# Side-chain variants of a minibinder against the methyltransferase RsmD

Target, 16S rRNA (guanine(966)-N(2))-methyltransferase RsmD from Eubacteriales: MRVITGTARGRKLVTVEGTDVVRPTTDGVKEAIFSAIQFEIEGSTVLDLFAGSGQLGIEALSRGAKEAYFIDSAAVSIKAVRENLKSTGLEANARVVNMPFSAFLKSTRAVFDIAILDPPYNYKIIQKALPHLVEKMSENGVMICEHEKECVLPHDIGRFEIVKVLRHSRTSVTIYRPKQSDEESGKEPEE

Starting minibinder, 64 residues: SLEALRKASEREKDDLLLAMVQGLYELKAELTGKPIDDDEDSFTPADDAAVDFIVEFLERAFNQ

Here is the predicted structure of the unmutated complex.
Amino acid sequence: MRVITGTARGRKLVTVEGTDVVRPTTDGVKEAIFSAIQFEIEGSTVLDLFAGSGQLGIEALSRGAKEAYFIDSAAVSIKAVRENLKSTGLEANARVVNMPFSAFLKSTRAVFDIAILDPPYNYKIIQKALPHLVEKMSENGVMICEHEKECVLPHDIGRFEIVKVLRHSRTSVTIYRPKQSDEESGKEPEE
Amino acid sequence: SLEALRKASEREKDDLLLAMVQGLYELKAELTGKPIDDDEDSFTPADDAAVDFIVEFLERAFNQ
Repeated sequence: MRVITGTARGRKLVTVEGTDVVRPTTDGVKEAIFSAIQFEIEGSTVLDLFAGSGQLGIEALSRGAKEAYFIDSAAVSIKAVRENLKSTGLEANARVVNMPFSAFLKSTRAVFDIAILDPPYNYKIIQKALPHLVEKMSENGVMICEHEKECVLPHDIGRFEIVKVLRHSRTSVTIYRPKQSDEESGKEPEE
Repeated sequence: SLEALRKASEREKDDLLLAMVQGLYELKAELTGKPIDDDEDSFTPADDAAVDFIVEFLERAFNQ
């Protein structure tokens, strides 16, 4: 796998050792994700909540994110993230944390503009993470969930709602943004 | 020191908080012989209480 665009374009990334069951996010899916958020990346604080090799958080940094948090409970994943951050020259803008996602979301003081959730196996993990993640999102943040096609995510979660679902073969990418409401923006027209 | 905690930047405060919570999970893995993971058994009520204690303690110190 490689960095597609930005300051580290073309740099090859190592994969997570001993995992042959879960495919990395394909270049097509990665391009679709970053196209959808292309105007939010520059200067952003990014969360890669199930980092794996770190490819999504690293792509964000390469494209101009201010900083990225790489969270994974697996030591082998954290090793790959650190190797890839070093080889791409993006270490200085990264925070790498080996802990469960629930403990991270409960404890971090950080606020995220972009959050990417790509757990390897279980769509229930996304449903468990979302209620806590919304509390860590900036006012105009975006949450991006890569999941199996059959996985059903809630349309509304706190102040966020699904604005787009991108379908790629067996996977879908669901994009959450803050709700837009006439009631929140002031006087609501009746007629 | 307490003075150093009050003067810490937001990034330094988050680094300390995350380091202590990560230390909790490293210790748990050492004592149980089981690696850190996200499965259904990885975040017990005792884990939840320990994380709450660490967060509450440090947040009070930051806001002195």

The site centred on a largely hydrophobic stretch of the target, M99 to F104, flanked by the basic residues R95, K106 and R109. The binder covered it with helix 2, the following loop and helix 3. Structures, and every rise, fall or lack of change in binding described here, were estimated by computation and not measured. Each step was made on, and compared with, the best design up to that point, called the template.

## Step 1: V21->M

With V21->M in helix 2, computed binding went down. Valine and methionine both rested against target M99, so the longer side chain found no new partner and may have fitted the space less well. Elsewhere, binder R11 gained a salt bridge to target E67, and binder K13 lost its packing against target R109. Valine was kept.

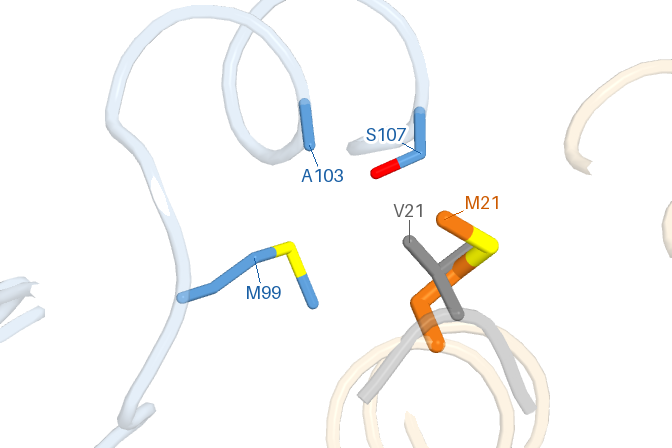
V21->M with target M99, A103 and S107, showing the old side chain in gray, the new one in orange and target residues in blue. Throughout, dashed lines are the polar contacts of just the one model drawn; the text goes by what most predictions agree on, which may be fewer bonds.

## Step 2: K13->Q

The helix 2 mutation K13->Q lowered computed binding and was dropped. Lysine had lain against target R109 despite their like charges. Glutamine replaced this contact with a hydrogen bond, but binder E10 lost its salt bridge to the same arginine. The lost packing and ion pair may have outweighed the relief from repulsion.

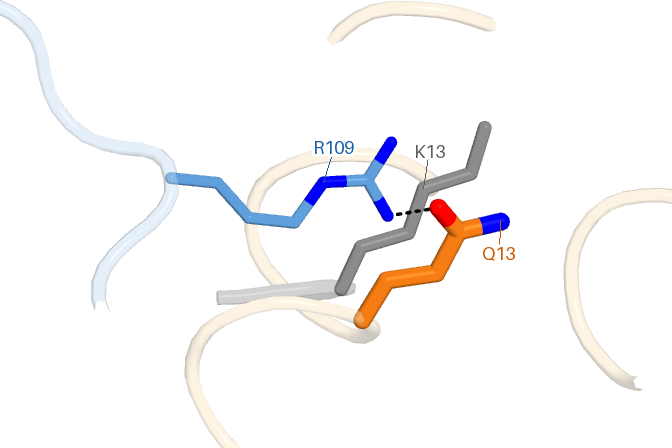
K13->Q beside target R109.

## Step 3: E10->W

E10->W, also in helix 2, left computed binding about the same. The glutamate's salt bridge to target R109 gave way to tryptophan packing against target A110. Among other shifts, binder R11 paired with target E67, while binder D14 lost its hydrogen bond to target Y69. Gains and losses apparently balanced, and the template stayed as it was.

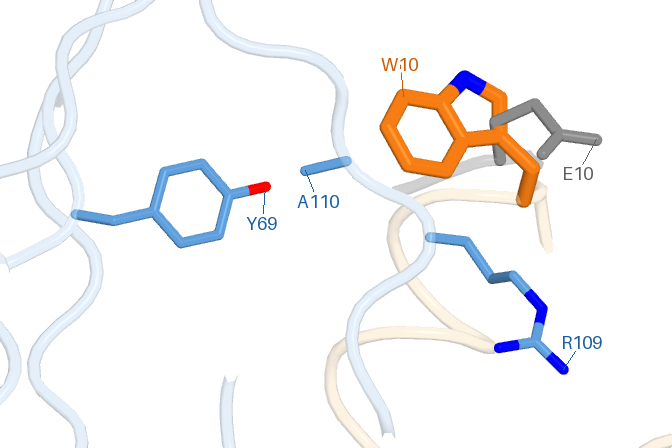
E10->W with target Y69, R109 and A110.

## Step 4: L17->T, Q22->E and Y25->F

When L17->T, Q22->E and Y25->F were combined in helix 2, computed binding went down sharply. In the template, binder L17 touched target S107 and R109, binder Q22 hydrogen-bonded to the backbone of target N98, and binder Y25 covered target P100 and A103. The variant could not be placed reliably on the target, so its contacts were unknown and no single mutation could be blamed. The combination was set aside.

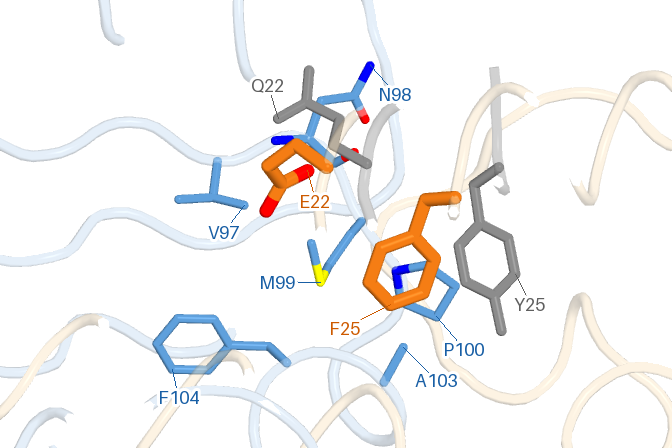
Q22->E and Y25->F, with the variant laid onto the template's pose, beside target V97, N98, M99, P100, A103 and F104.

## Step 5: D48->N

Computed binding held roughly steady after D48->N in helix 3, and aspartate was retained. The neutral asparagine stayed in contact with target K106 but gave up the salt bridge. Binder D52 also paired with that lysine, which may have cushioned the loss.

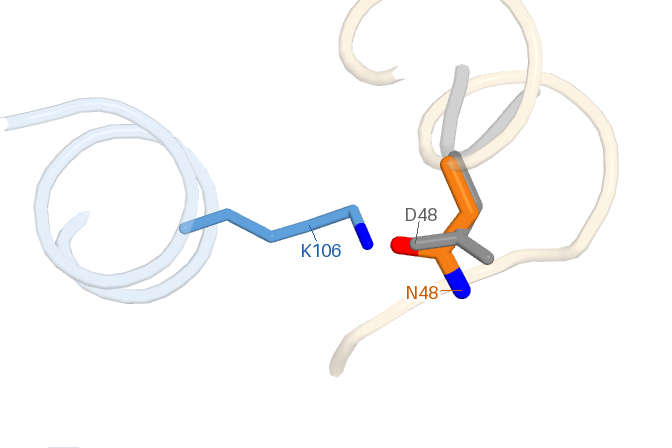
D48->N next to target K106.

## Step 6: F62->E

F62->E, near the end of helix 3, made little difference to computed binding and was not adopted. The ring had leaned on target R109, and glutamate formed a salt bridge with it instead. Binder E59 lost its own bridge to that arginine, suggesting that one acid had merely taken over from another.

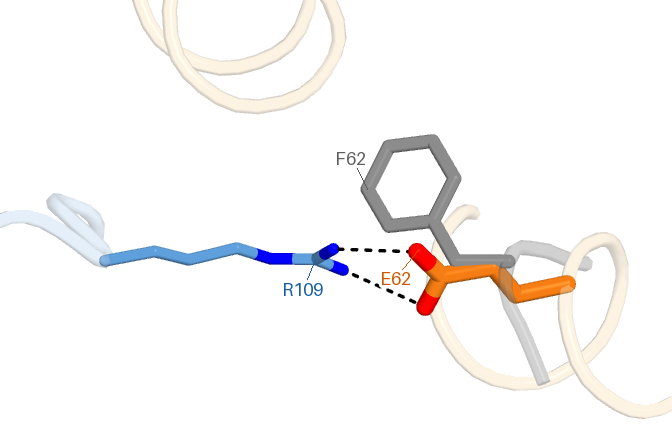
F62->E next to target R109.

## Step 7: D37->Q

The loop mutation D37->Q left computed binding essentially level. Both side chains only grazed target S73 and P100, so little direct contact was at stake. A salt bridge appeared between binder R11 and target E67 without evident benefit, and the template was unchanged.

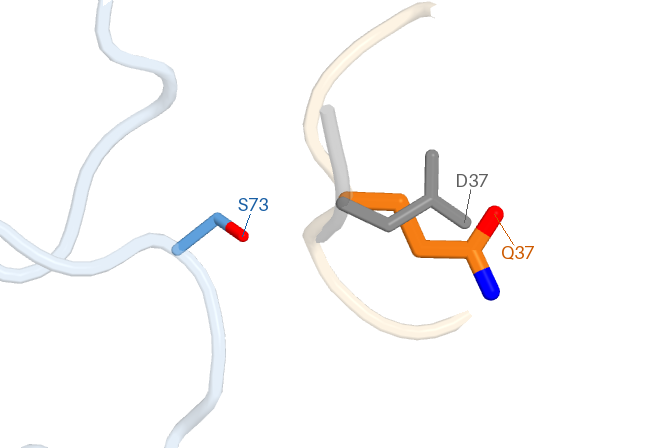
D37->Q near target S73.

## Step 8: V51->W

V51->W in helix 3 sent computed binding far down, and valine was kept. It had sat against target K106, between the binder acids D48 and D52 that paired with this lysine. No dependable model of the tryptophan complex emerged. The indole was plausibly too large to let helix 3 lie against the target.

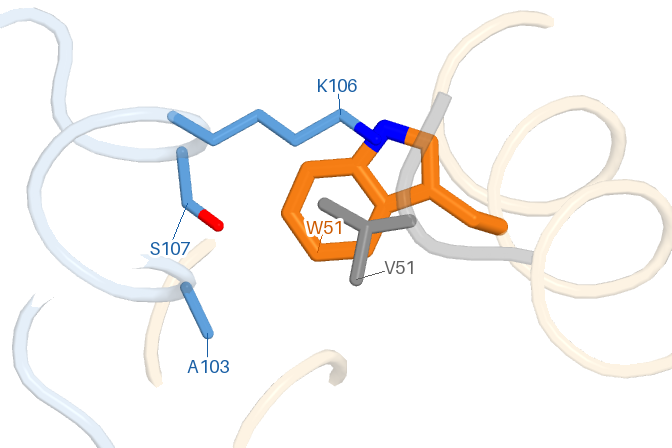
V51->W with target A103, K106 and S107.

## Step 9: R11->Y

Computed binding fell with R11->Y in helix 2, so arginine stayed. Tyrosine preserved the packing against target R95 and replaced a close pair of positive charges with a hydrogen bond. The only contact lost was between binder F62 and target R109, and these changes did not readily explain the decline.

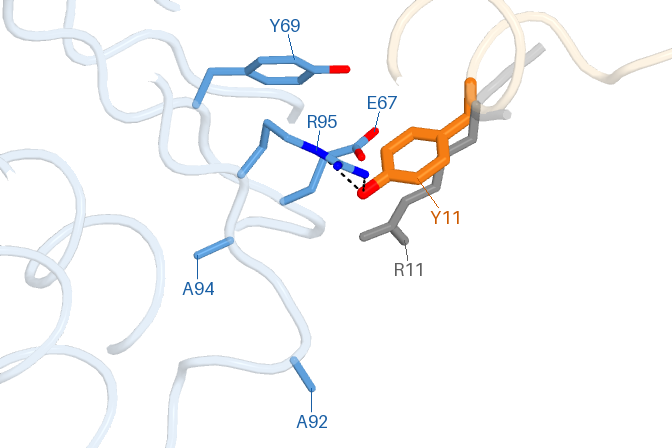
R11->Y among target E67, Y69, A92, A94 and R95.

## Step 10: Q22->E

With Q22->E alone in helix 2, computed binding went up, and the variant became the template. Glutamate kept the glutamine's contact with target N98, including the hydrogen bond to its backbone, and also reached target V97. In the loop, binder D38 gained contact with target P100, and binder E40 made a backbone hydrogen bond to target K128. A carboxylate is a strong hydrogen-bond acceptor and may have suited this target strand better than an amide of similar shape.

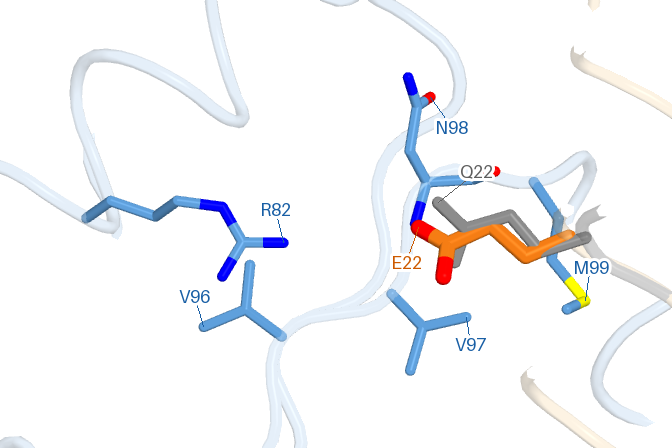
Q22->E with target R82, V96, V97, N98 and M99.

## Step 11: L18->F

L18->F in helix 2 brought a large drop in computed binding and was discarded. Leucine had nestled against target F104 and T108, and phenylalanine additionally reached target Y69, V97 and M99. However, binder D14, one helical turn away, lost its hydrogen bonds to target Y69 and T108. The ring probably disturbed this polar anchor, at a cost its wider contact could not repay.

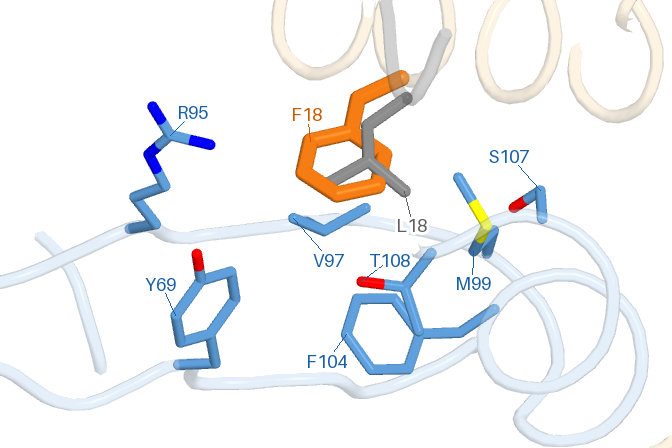
L18->F among target Y69, R95, V97, M99, F104, S107 and T108.

## Step 12: V21->Y

After V21->Y in helix 2, computed binding went down steeply. Valine had contacted target M99, whereas the tyrosine variant had no trustworthy placement on the target. Together with the methionine result, this suggested limited room at position 21, and valine again remained.

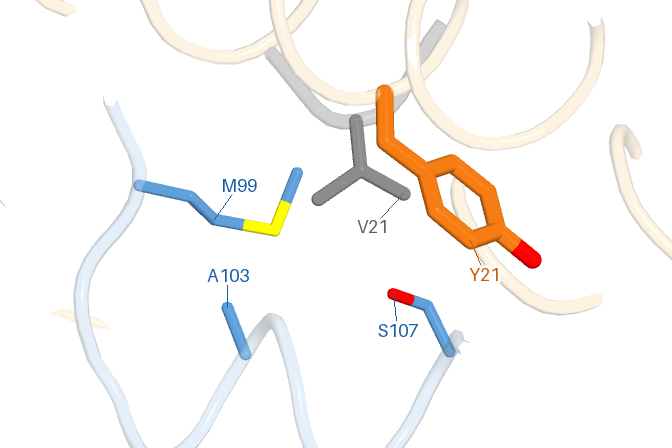
V21->Y with target M99, A103 and S107.

## Step 13: D37->S

D37->S in the loop raised computed binding and joined Q22->E in the template. Like aspartate, serine made only glancing contact with target S73 and P100. Binder I36 gained contact with target M99, while the loop contacts acquired in step 10 disappeared. Direct contacts did not explain the gain. Since glutamine had also removed the charge without benefit, albeit on an earlier template, serine may have acted through the shape of the loop.

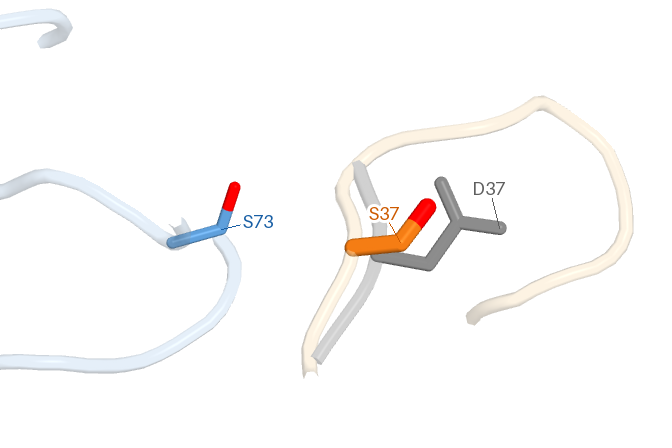
D37->S near target S73.

## Step 14: L17->T, Y25->F and D48->E

L17->T and Y25->F in helix 2, together with D48->E in helix 3, moved computed binding up, and all three were carried forward. Threonine kept the leucine's contact with target S107 but not with R109. Phenylalanine covered target P100 and A103 as tyrosine had, a nonpolar patch with little apparent use for a hydroxyl. The longer glutamate preserved the packing and salt bridge with target K106, while binder V51 lost contact with that lysine.

No one mutation could be credited. This variant contained all three mutations from step 4, now accompanied by D37->S and D48->E, so their effect appeared to depend on the surrounding sequence.

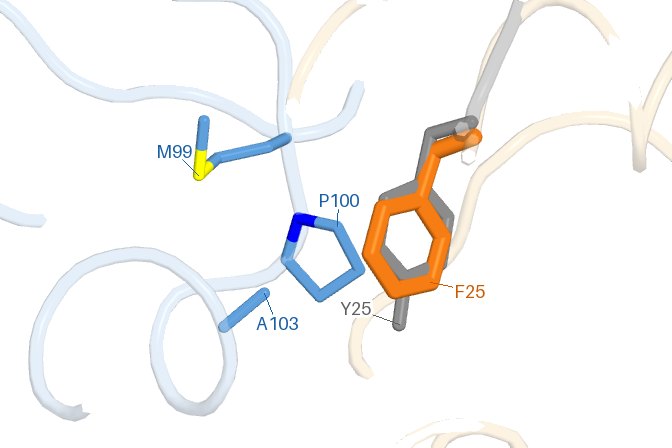
Y25->F with target M99, P100 and A103.

## Step 15: K13->R

K13->R in helix 2 had no clear effect on computed binding, and lysine was kept. Arginine lay against target R109 just as lysine had, with the same nearness of like charges, although binder F62 lost its contact there. Set beside step 2, this suggested that a long basic side chain suited the position better than glutamine.

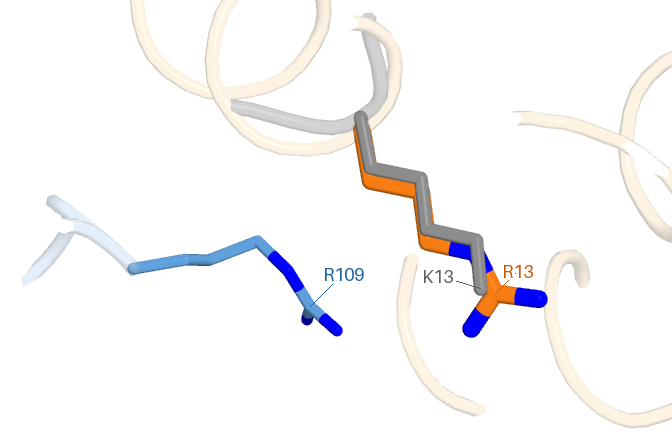
K13->R beside target R109.

## The resulting design and the target's preferences

The best design came from step 14 and carried L17->T, Q22->E, Y25->F, D37->S and D48->E. Its computed binding was far above that of the start, and its interface was predicted with confidence.

Final sequence: SLEALRKASEREKDDLTLAMVEGLFELKAELTGKPISDDEDSFTPADEAAVDFIVEFLERAFNQ

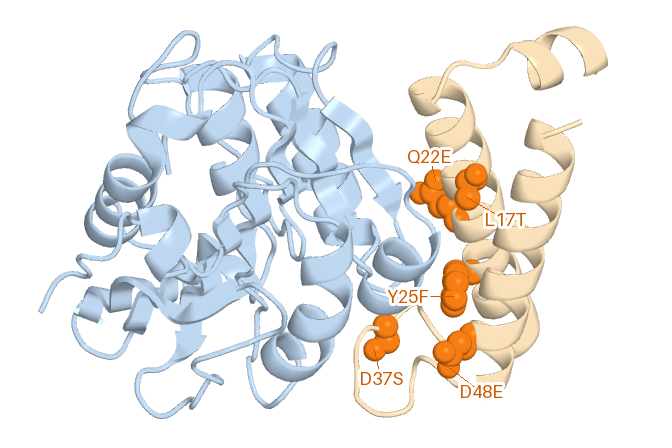
The whole final complex, with the target in pale blue, the binder in pale orange and side chains that differ from the start as orange spheres.

The predictions favored a closely fitted hydrophobic centre on the binder: leucine at 18 against target F104 and T108, compact valine at 21 against target M99, and an aromatic ring at 25 over target P100 and A103. Binder I36 and F43 extended this surface along the loop. Hydrogen-bond acceptors bordered it, with binder D14 engaging target Y69 and T108, binder E22 the backbone of target N98, and binder D38 target S73 and the F101 backbone.

Around the rim, binder acids met target bases: D15 with R95, E48 and D52 with K106, and E10 and E59 with R109. Where two acids shared a partner, the tested replacements of one were tolerated. Serine was preferred at binder position 37, while T17, F25 and E48 were supported only as a group.

Above all, the predictions argued against added bulk at binder positions 18, 21 and 51. They also disfavored exchanging binder R11 for tyrosine or K13 for glutamine, even though each exchange removed an apparent charge repulsion.